Engineer: The target is a site-specific integrase from Alteromonadales, possibly just one domain of it: MFERLPKLGVSPQVIYALKFIALTGCRPIEVTGARWSEFDFVTMLWTIPCERVKQKKGGDRIHKVPITQNMLVMLDELRSAFNYLNSDYVFPSTTSITCAPGQQPIDRHSLSRAVNRKLDQLGVPKFVPHDLRRTLATRLGDSDIGADPIVVEKILNHQLQGMQKVYNLQEYMLKRREALEKWEAKFRV

The starting minibinder has 66 residues: SAAFSFALMLILLAIADAGNPELFRQAVEPVSENVDIDELREFVRNSKLSDEEKQEFYEILDEAEQ

Folding the sequences together gives this model.
């Protein structure tokens, strides 16, 4: 007996934000607040400025994220869908009652609500978008990718402490790109 | 959409990593047409689960494919 699943009423901004989190390992709020001005398509790097990186107030750490082929495809689709808004937000809100469309990014809690609405229908435990980062970390260590633990920590932008910080000043950008490219190759976009 | 299929895949992987085969069965059955079962087998094969645990998940995926 075939069961027909209900058509999903989830906005494309929410779906693509979830994919960005899963493919990059960035935190939900870092992804939802992404601005086009943060992306350099010559160097193929997304730079999250220090005021948007999770760290203690006044911290000066930035986070550079490789732009992969699947990210580029998604960015092209998002630009095409929302170029008419003239917004600097990659994931613009279009449903606010109090703000013009594109004046704000989507709310990161919209990701939780959209996924959990579907999970409730399936009887599956609630999902937190932050859990995608844990899934990425686990999968990057699998035998077919085999990323070094320090490379995984750098992908997740974890702040290192003490001697570990001094010992591991490298950014490992090539190895980070390679790991993320192997990860995204497991999926279609 | 393909983007939502990706999110479903990740949710199913998180359930499998928790080692809960009955919950995995309940979650995969209603969405089996929306996810790539062969990709799920590959993830299970490459996981840190024991061979016995992997076999249990393979049986669930075979059933969902029918």
């Amino acid at each position: 007996m075939f069961e027909r699943l209900p058509k999903l009423g989830v906005s494309p901004q929410v779906i693509y934000a979830l994919k960005f989190i899963a493919l990059t390992g960035c935190r939900p709020i870092e992804v939802t607040g992404a601005r086009w001005s943060e992306f350099d398509f010559v160097t193929m790097l997304w730079t999250i400025p220090c005021e948007r990186v999770k760290q203690k107030k006044g911290g000066d750490r930035i986070h550079k994220v490789p732009i992969t082929q699947n990210m580029l495809v998604m960015l092209d689709e998002l630009r095409s869908a929302f170029n008419y808004l003239n917004s600097d937000y990659v994931f613009p809100s279009t449903t606010s009652i109090t703000c013009a469309p594109g004046q704000q990014p989507i709310d990161r809690h919209s990701l939780s609500r959209a996924v959990n609405r579907k999970l409730d229908q399936l009887g599956v435990p609630k999902f937190v978008p932050h859990d995608l980062r844990r899934t990425l970390a686990t999968r990057l260590g699998d035998s077919d990718i085999g990323a070094d633990p320090i490379v995984v920590e750098k992908i997740l932008n974890h702040q290192l402490q003490g001697m570990q910080k001094v010992y591991n000043l490298q950014e490992y950008m090539l190895k980070r790109r390679e790991a993320l490219e192997k990860w995204e190759a497991k999926f279609r976009v | 959409s393909a983007a939502f299929s990706f999110a479903l895949m990740l949710i199913l992987l998180a359930i499998a990593d928790a080692g809960n085969p009955e919950l995995f069965r309940q979650a995969v059955e209603p969405v089996s047409e929306n996810v790539d079962i062969d990709e799920l087998r590959e993830f299970v094969r490459n996981s840190k689960l024991s061979d016995e645990e992997k076999q249990e998940f393979y049986e669930i995926l075979d059933e969902a494919e029918q």

How does it sit on the target?

Analyst: It has no reliably predicted placement. All the structures and outcomes we discuss are computed from models of the interface, not measured.

Engineer: What does E39->M do, in the binder's third helix?

Analyst: The mutant ranks better and becomes the incumbent. The binder now has a defined pose, with M39 against target F187 and R188. An uncharged, flexible side chain probably suits that aromatic ring better than glutamate does.

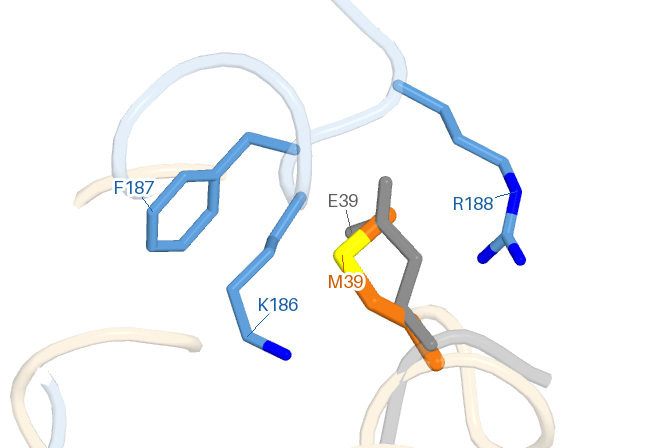
E39->M near target K186, F187 and R188, with the old side chain gray, the new one orange and target residues blue. Each close-up shows one of several predicted models, with close polar atoms joined by dashes; the description keeps to bonds found in a majority of the models.

Engineer: And A3->V, in the first helix?

Analyst: It ranks about the same, so the incumbent stays. Alanine and valine both rest on target I15, and the extra methyl groups find no new partner.

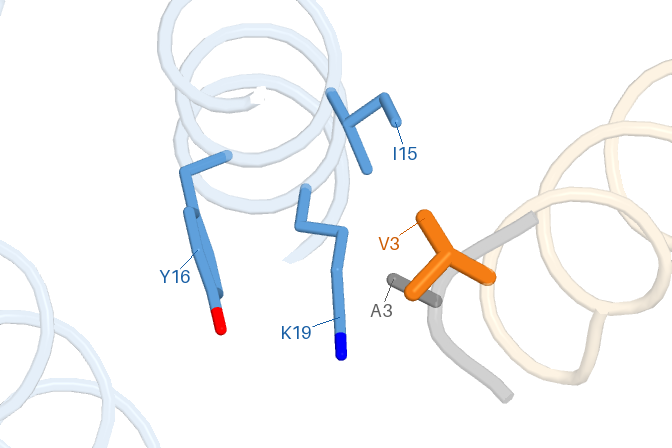
A3->V beside target I15, Y16 and K19.

Engineer: What about A7->L, one turn along?

Analyst: This is a better predicted binder, and we keep it. A7 has no lasting contact, whereas leucine reaches target L18. That hydrophobic contact seems to outweigh binder A3 slipping off target I15.

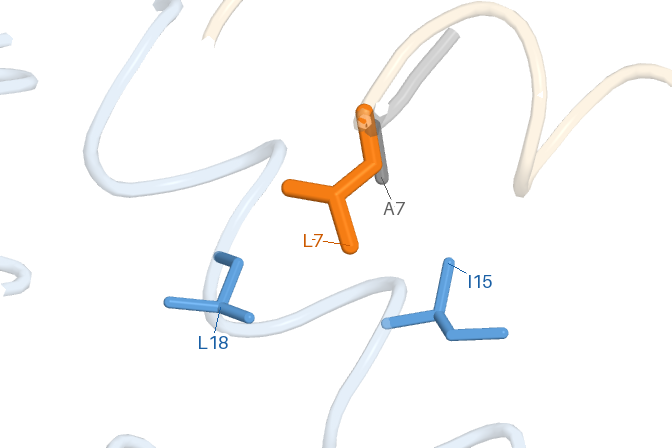
A7->L with target I15 and L18.

Engineer: How does L7->M/L8->D/F43->H fare?

Analyst: It ranks far worse and is dropped. The model can no longer place the binder with confidence. In the incumbent, L7 meets target L18, L8 grazes target L119, and F43 lies against target R139, W183, K186 and F187. Adding charge at 8 or polarity at 43 could disrupt hydrophobic packing, but no single swap can be blamed.

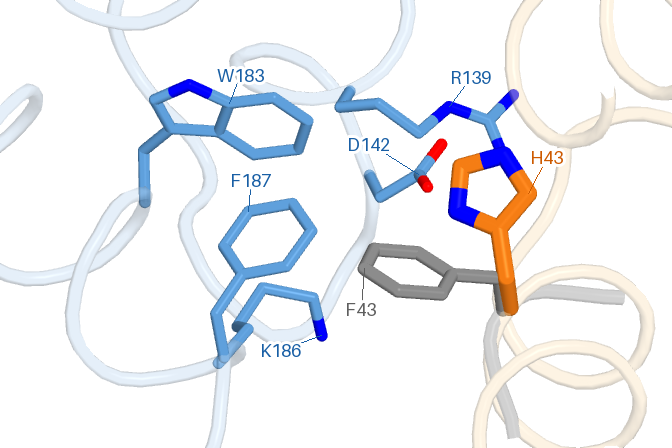
F43->H, with the mutant laid onto the earlier pose, among target R139, W183, K186 and F187.

Engineer: What happens with I11->L?

Analyst: The ranking is essentially level, and I11 stays. Both isomers contact target L119 and F127, so this spot appears to accept either shape. Nearby, target A22 trades binder L10 for F6.

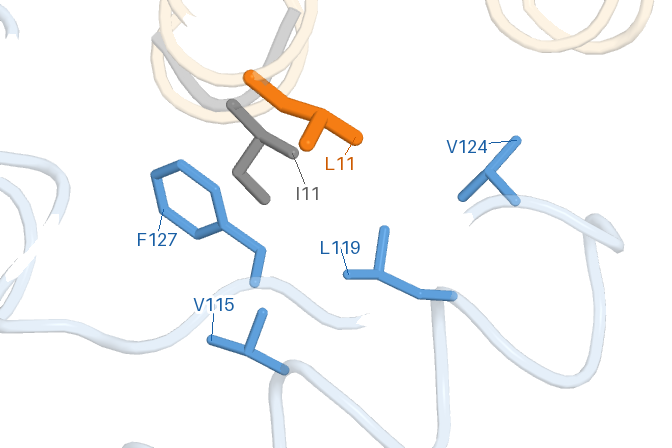
I11->L near target L119, V124 and F127.

Engineer: And F6->W?

Analyst: It is neither a better nor a poorer predicted binder, so F6 remains. Tryptophan keeps phenylalanine's contacts with target K19 and F187 but loses target L23. The larger ring brings no evident benefit.

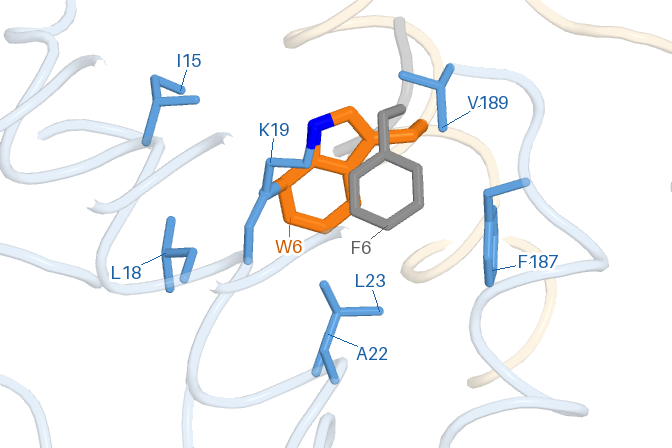
F6->W among target K19, A22, L23 and F187.

Engineer: What about A14->H/L23->K, in the first and second helices?

Analyst: That mutant ranks far better and takes over as incumbent. A14 simply rests on target D131, while histidine hydrogen-bonds to it and also lies against target R134. Binder position 23 gives up target P125, as does binder A27. Elsewhere, binder F4 gains target L119, F6 gains target A22, and N46 gains a hydrogen bond to target S143. A polar ring beside an aspartate is an appealing explanation, though the two swaps share the credit.

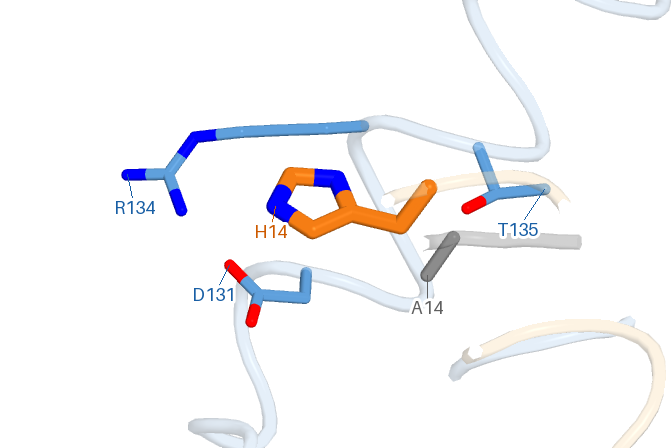
A14->H with target D131, R134 and T135.

Engineer: How does A2->R/P30->A do?

Analyst: It is a poorer predicted binder and is set aside. Position 2 makes no stable contact either way, and loop position 30 only brushes target L122 and V124 in both. Binder N46 loses a hydrogen bond to target S143. Removing proline might loosen the loop, but the local contacts don't explain the decline.

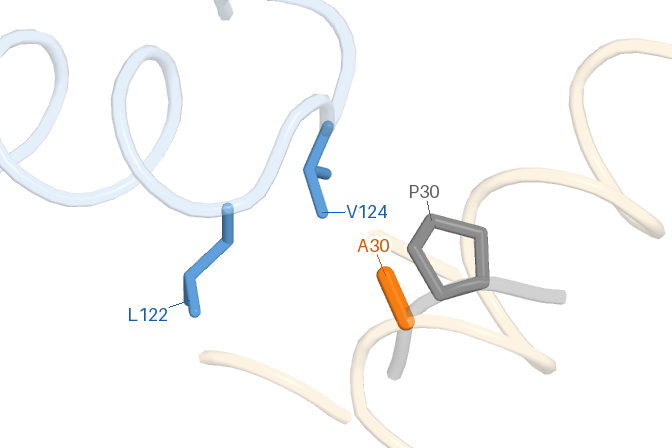
P30->A near target L122 and V124.

Engineer: And M9->E, in the first helix?

Analyst: It ranks worse, so we keep M9. Methionine has no steady partner on the target, and glutamate just grazes target F187, a poor match for a charge. Binder F4 loses target L119. The mutant does gain contacts, including a salt bridge from binder D36 to target R188, but they apparently don't compensate.

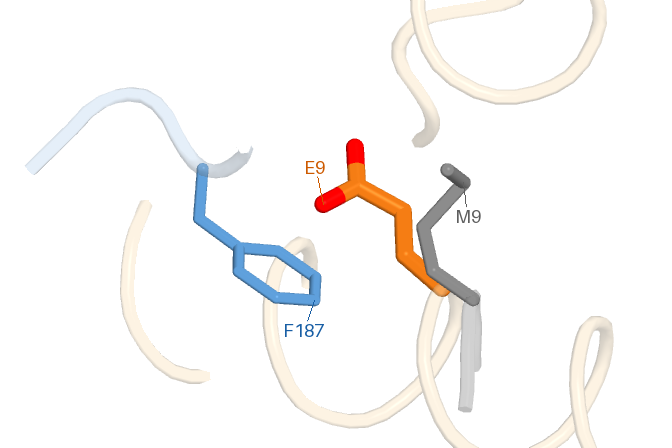
M9->E beside target F187.

Engineer: What does A27->M do, in the second helix?

Analyst: It makes a far poorer predicted binder, and A27 stays. Alanine lightly touches target V124 and P125, while methionine presses on V124. Binder K23 picks up target P125, but binder I15 loses it, and F4 loses target L119. The extra bulk may push the first helix out of position.

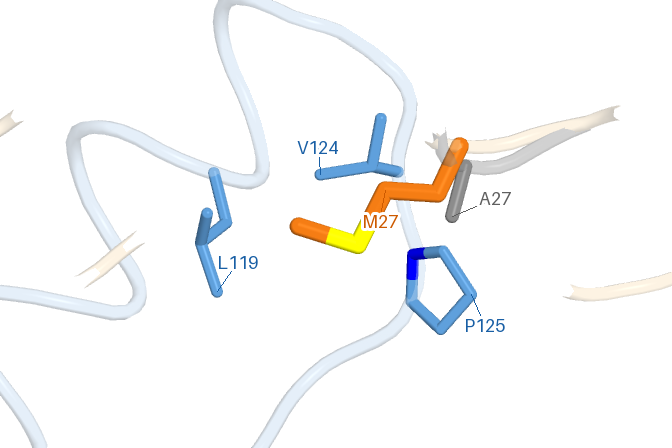
A27->M near target L119, V124 and P125.

Engineer: What about A2->R alone?

Analyst: It ranks much the same, leaving the incumbent in place. Arginine only skims target E3, where alanine has no steady contact. This suggests that the proline swap is the costly part of A2->R/P30->A.

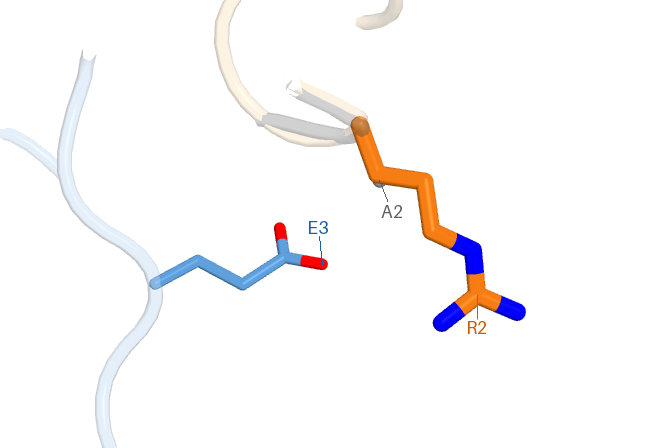
A2->R beside target E3.

Engineer: And A2->R/A3->V/L49->M?

Analyst: This one ranks better, and all three swaps carry forward. Position 3 still rests on target I15, while position 2 and loop position 49 have no stable contact before or after. The gains lie elsewhere: binder F6 reaches target V189, and L10 reaches target T135. The first two swaps are neutral alone, A3->V on an earlier design, so either M49 or the combination may be responsible. The swapped residues' own contacts don't say which.

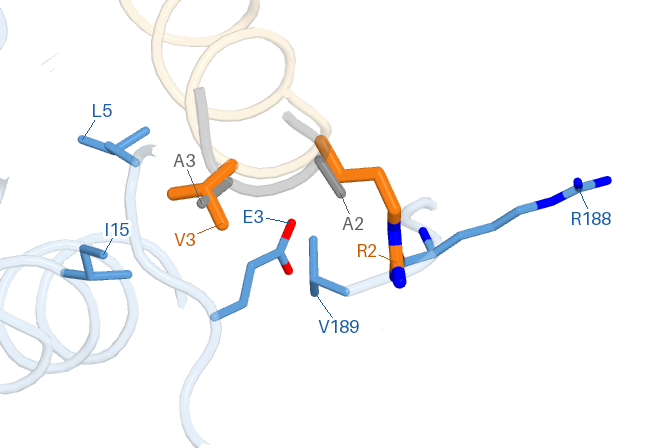
A3->V and A2->R near target E3, L5 and I15.

Engineer: How does I11->L/P30->Y/M39->E fare?

Analyst: It ranks far worse and is discarded. L11 adds target L119 and V124 to its contact with target F127, while Y30, like proline, merely brushes the target. E39 gives up methionine's packing on target F187. Binder F4, F6 and L10 lose target L119, V189 and A22, respectively. Since I11->L is neutral on an earlier design, I suspect the other two swaps.

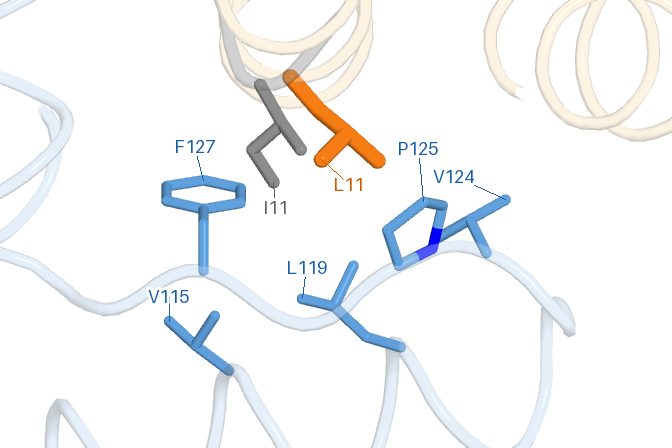
I11->L among target L119, V124, P125 and F127.

Engineer: What about H14->A/M39->E?

Analyst: The result is a far poorer predicted binder, so the incumbent holds. Alanine loses histidine's hydrogen bond to target D131 and its packing on D131 and R134, leaving a faint touch on target T135. E39 hydrogen-bonds to the backbone of target R188 but leaves F187. Binder L10 also loses target T135, and F4 loses target L119. This fits both H14 and M39 mattering, without separating them.

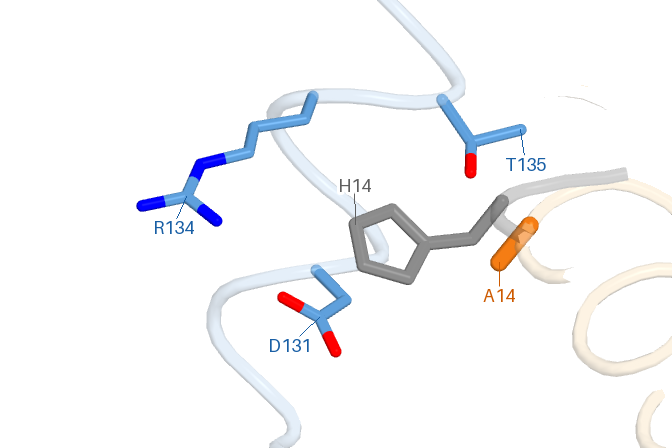
H14->A with target D131, R134 and T135.

Engineer: And F4->M/N46->H, in the first and third helices?

Analyst: It ranks worse, and neither swap is kept. F4 spans target L8, K118, L119 and L122, whereas methionine holds only K118. H46 retains asparagine's hydrogen bonds to target S143 but loses the one to target D144. Binder H14 also leaves target R134. Either swap could account for the drop.

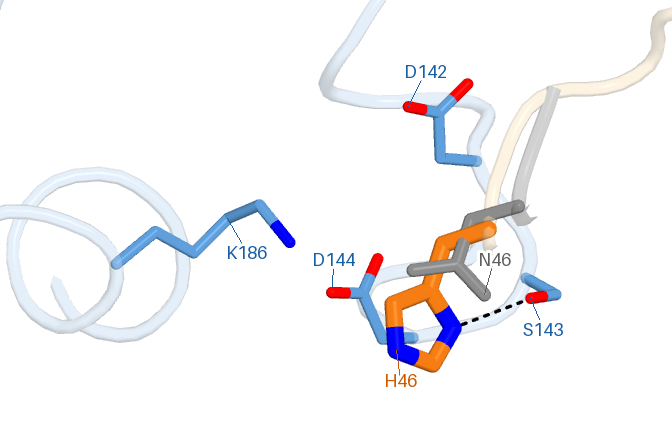
N46->H near target D142, S143 and D144.

Engineer: What does F4->I do?

Analyst: It is a poorer predicted binder, so F4 stays. Isoleucine meets target L5 and I15 instead of phenylalanine's partners. Binder L10 loses target T135, and H14 loses target R134. Hydrophobicity alone seems insufficient here, and the ring's reach and shape may help seat the whole helix.

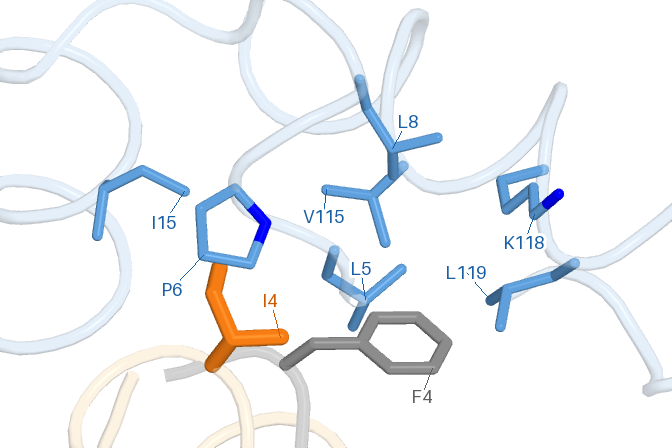
F4->I among target L5, L8, I15, K118 and L119.

Engineer: Which design is best overall?

Analyst: It is the incumbent carrying A2->R/A3->V/A7->L/A14->H/L23->K/E39->M/L49->M, which ranks far better than the start and has a confidently modelled interface.

Its sequence is: SRVFSFLLMLILLHIADAGNPEKFRQAVEPVSENVDIDMLREFVRNSKMSDEEKQEFYEILDEAEQ

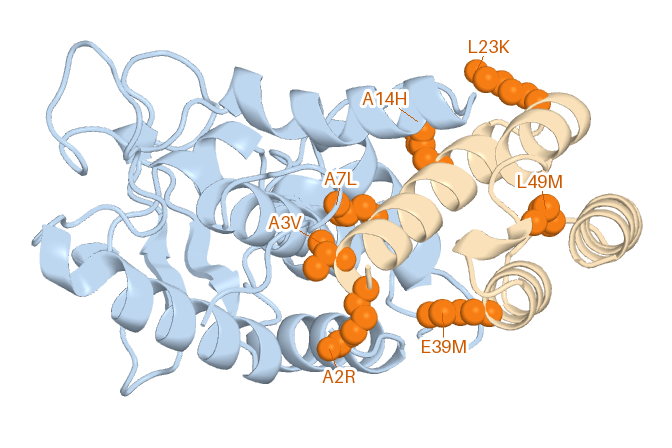
The final complex, with the target pale blue, the binder pale orange and side chains that differ from the start as orange spheres.

Engineer: So what does this target want from a binder?

Analyst: The predictions favor a first helix with a hydrophobic face. Binder F4 lies against target L8, K118, L119 and L122, F6 against target K19, A22, L23 and F187, and L7 against target L18. Binder L10 contacts target L132, T135 and W183, while isoleucine or leucine at 11 covers target F127. Farther along, the partners turn polar: binder H14 hydrogen-bonds to target D131, and D17 forms a salt bridge with target R139, though D17 is never varied.

On the third helix, the favored design sets hydrophobic M39 and aromatic F43 against target F187, with N46 hydrogen-bonding to target S143 and D144. Support for F43 and N46 comes only from their contacts and from combined swaps.

The models argue against glutamate at binder positions 9 and 39, a bulky residue at 27, replacing the ring at 4, and probably removing P30. They also show that a new contact can accompany a poorer predicted binder when established ones slip, so judge each swap across the whole interface.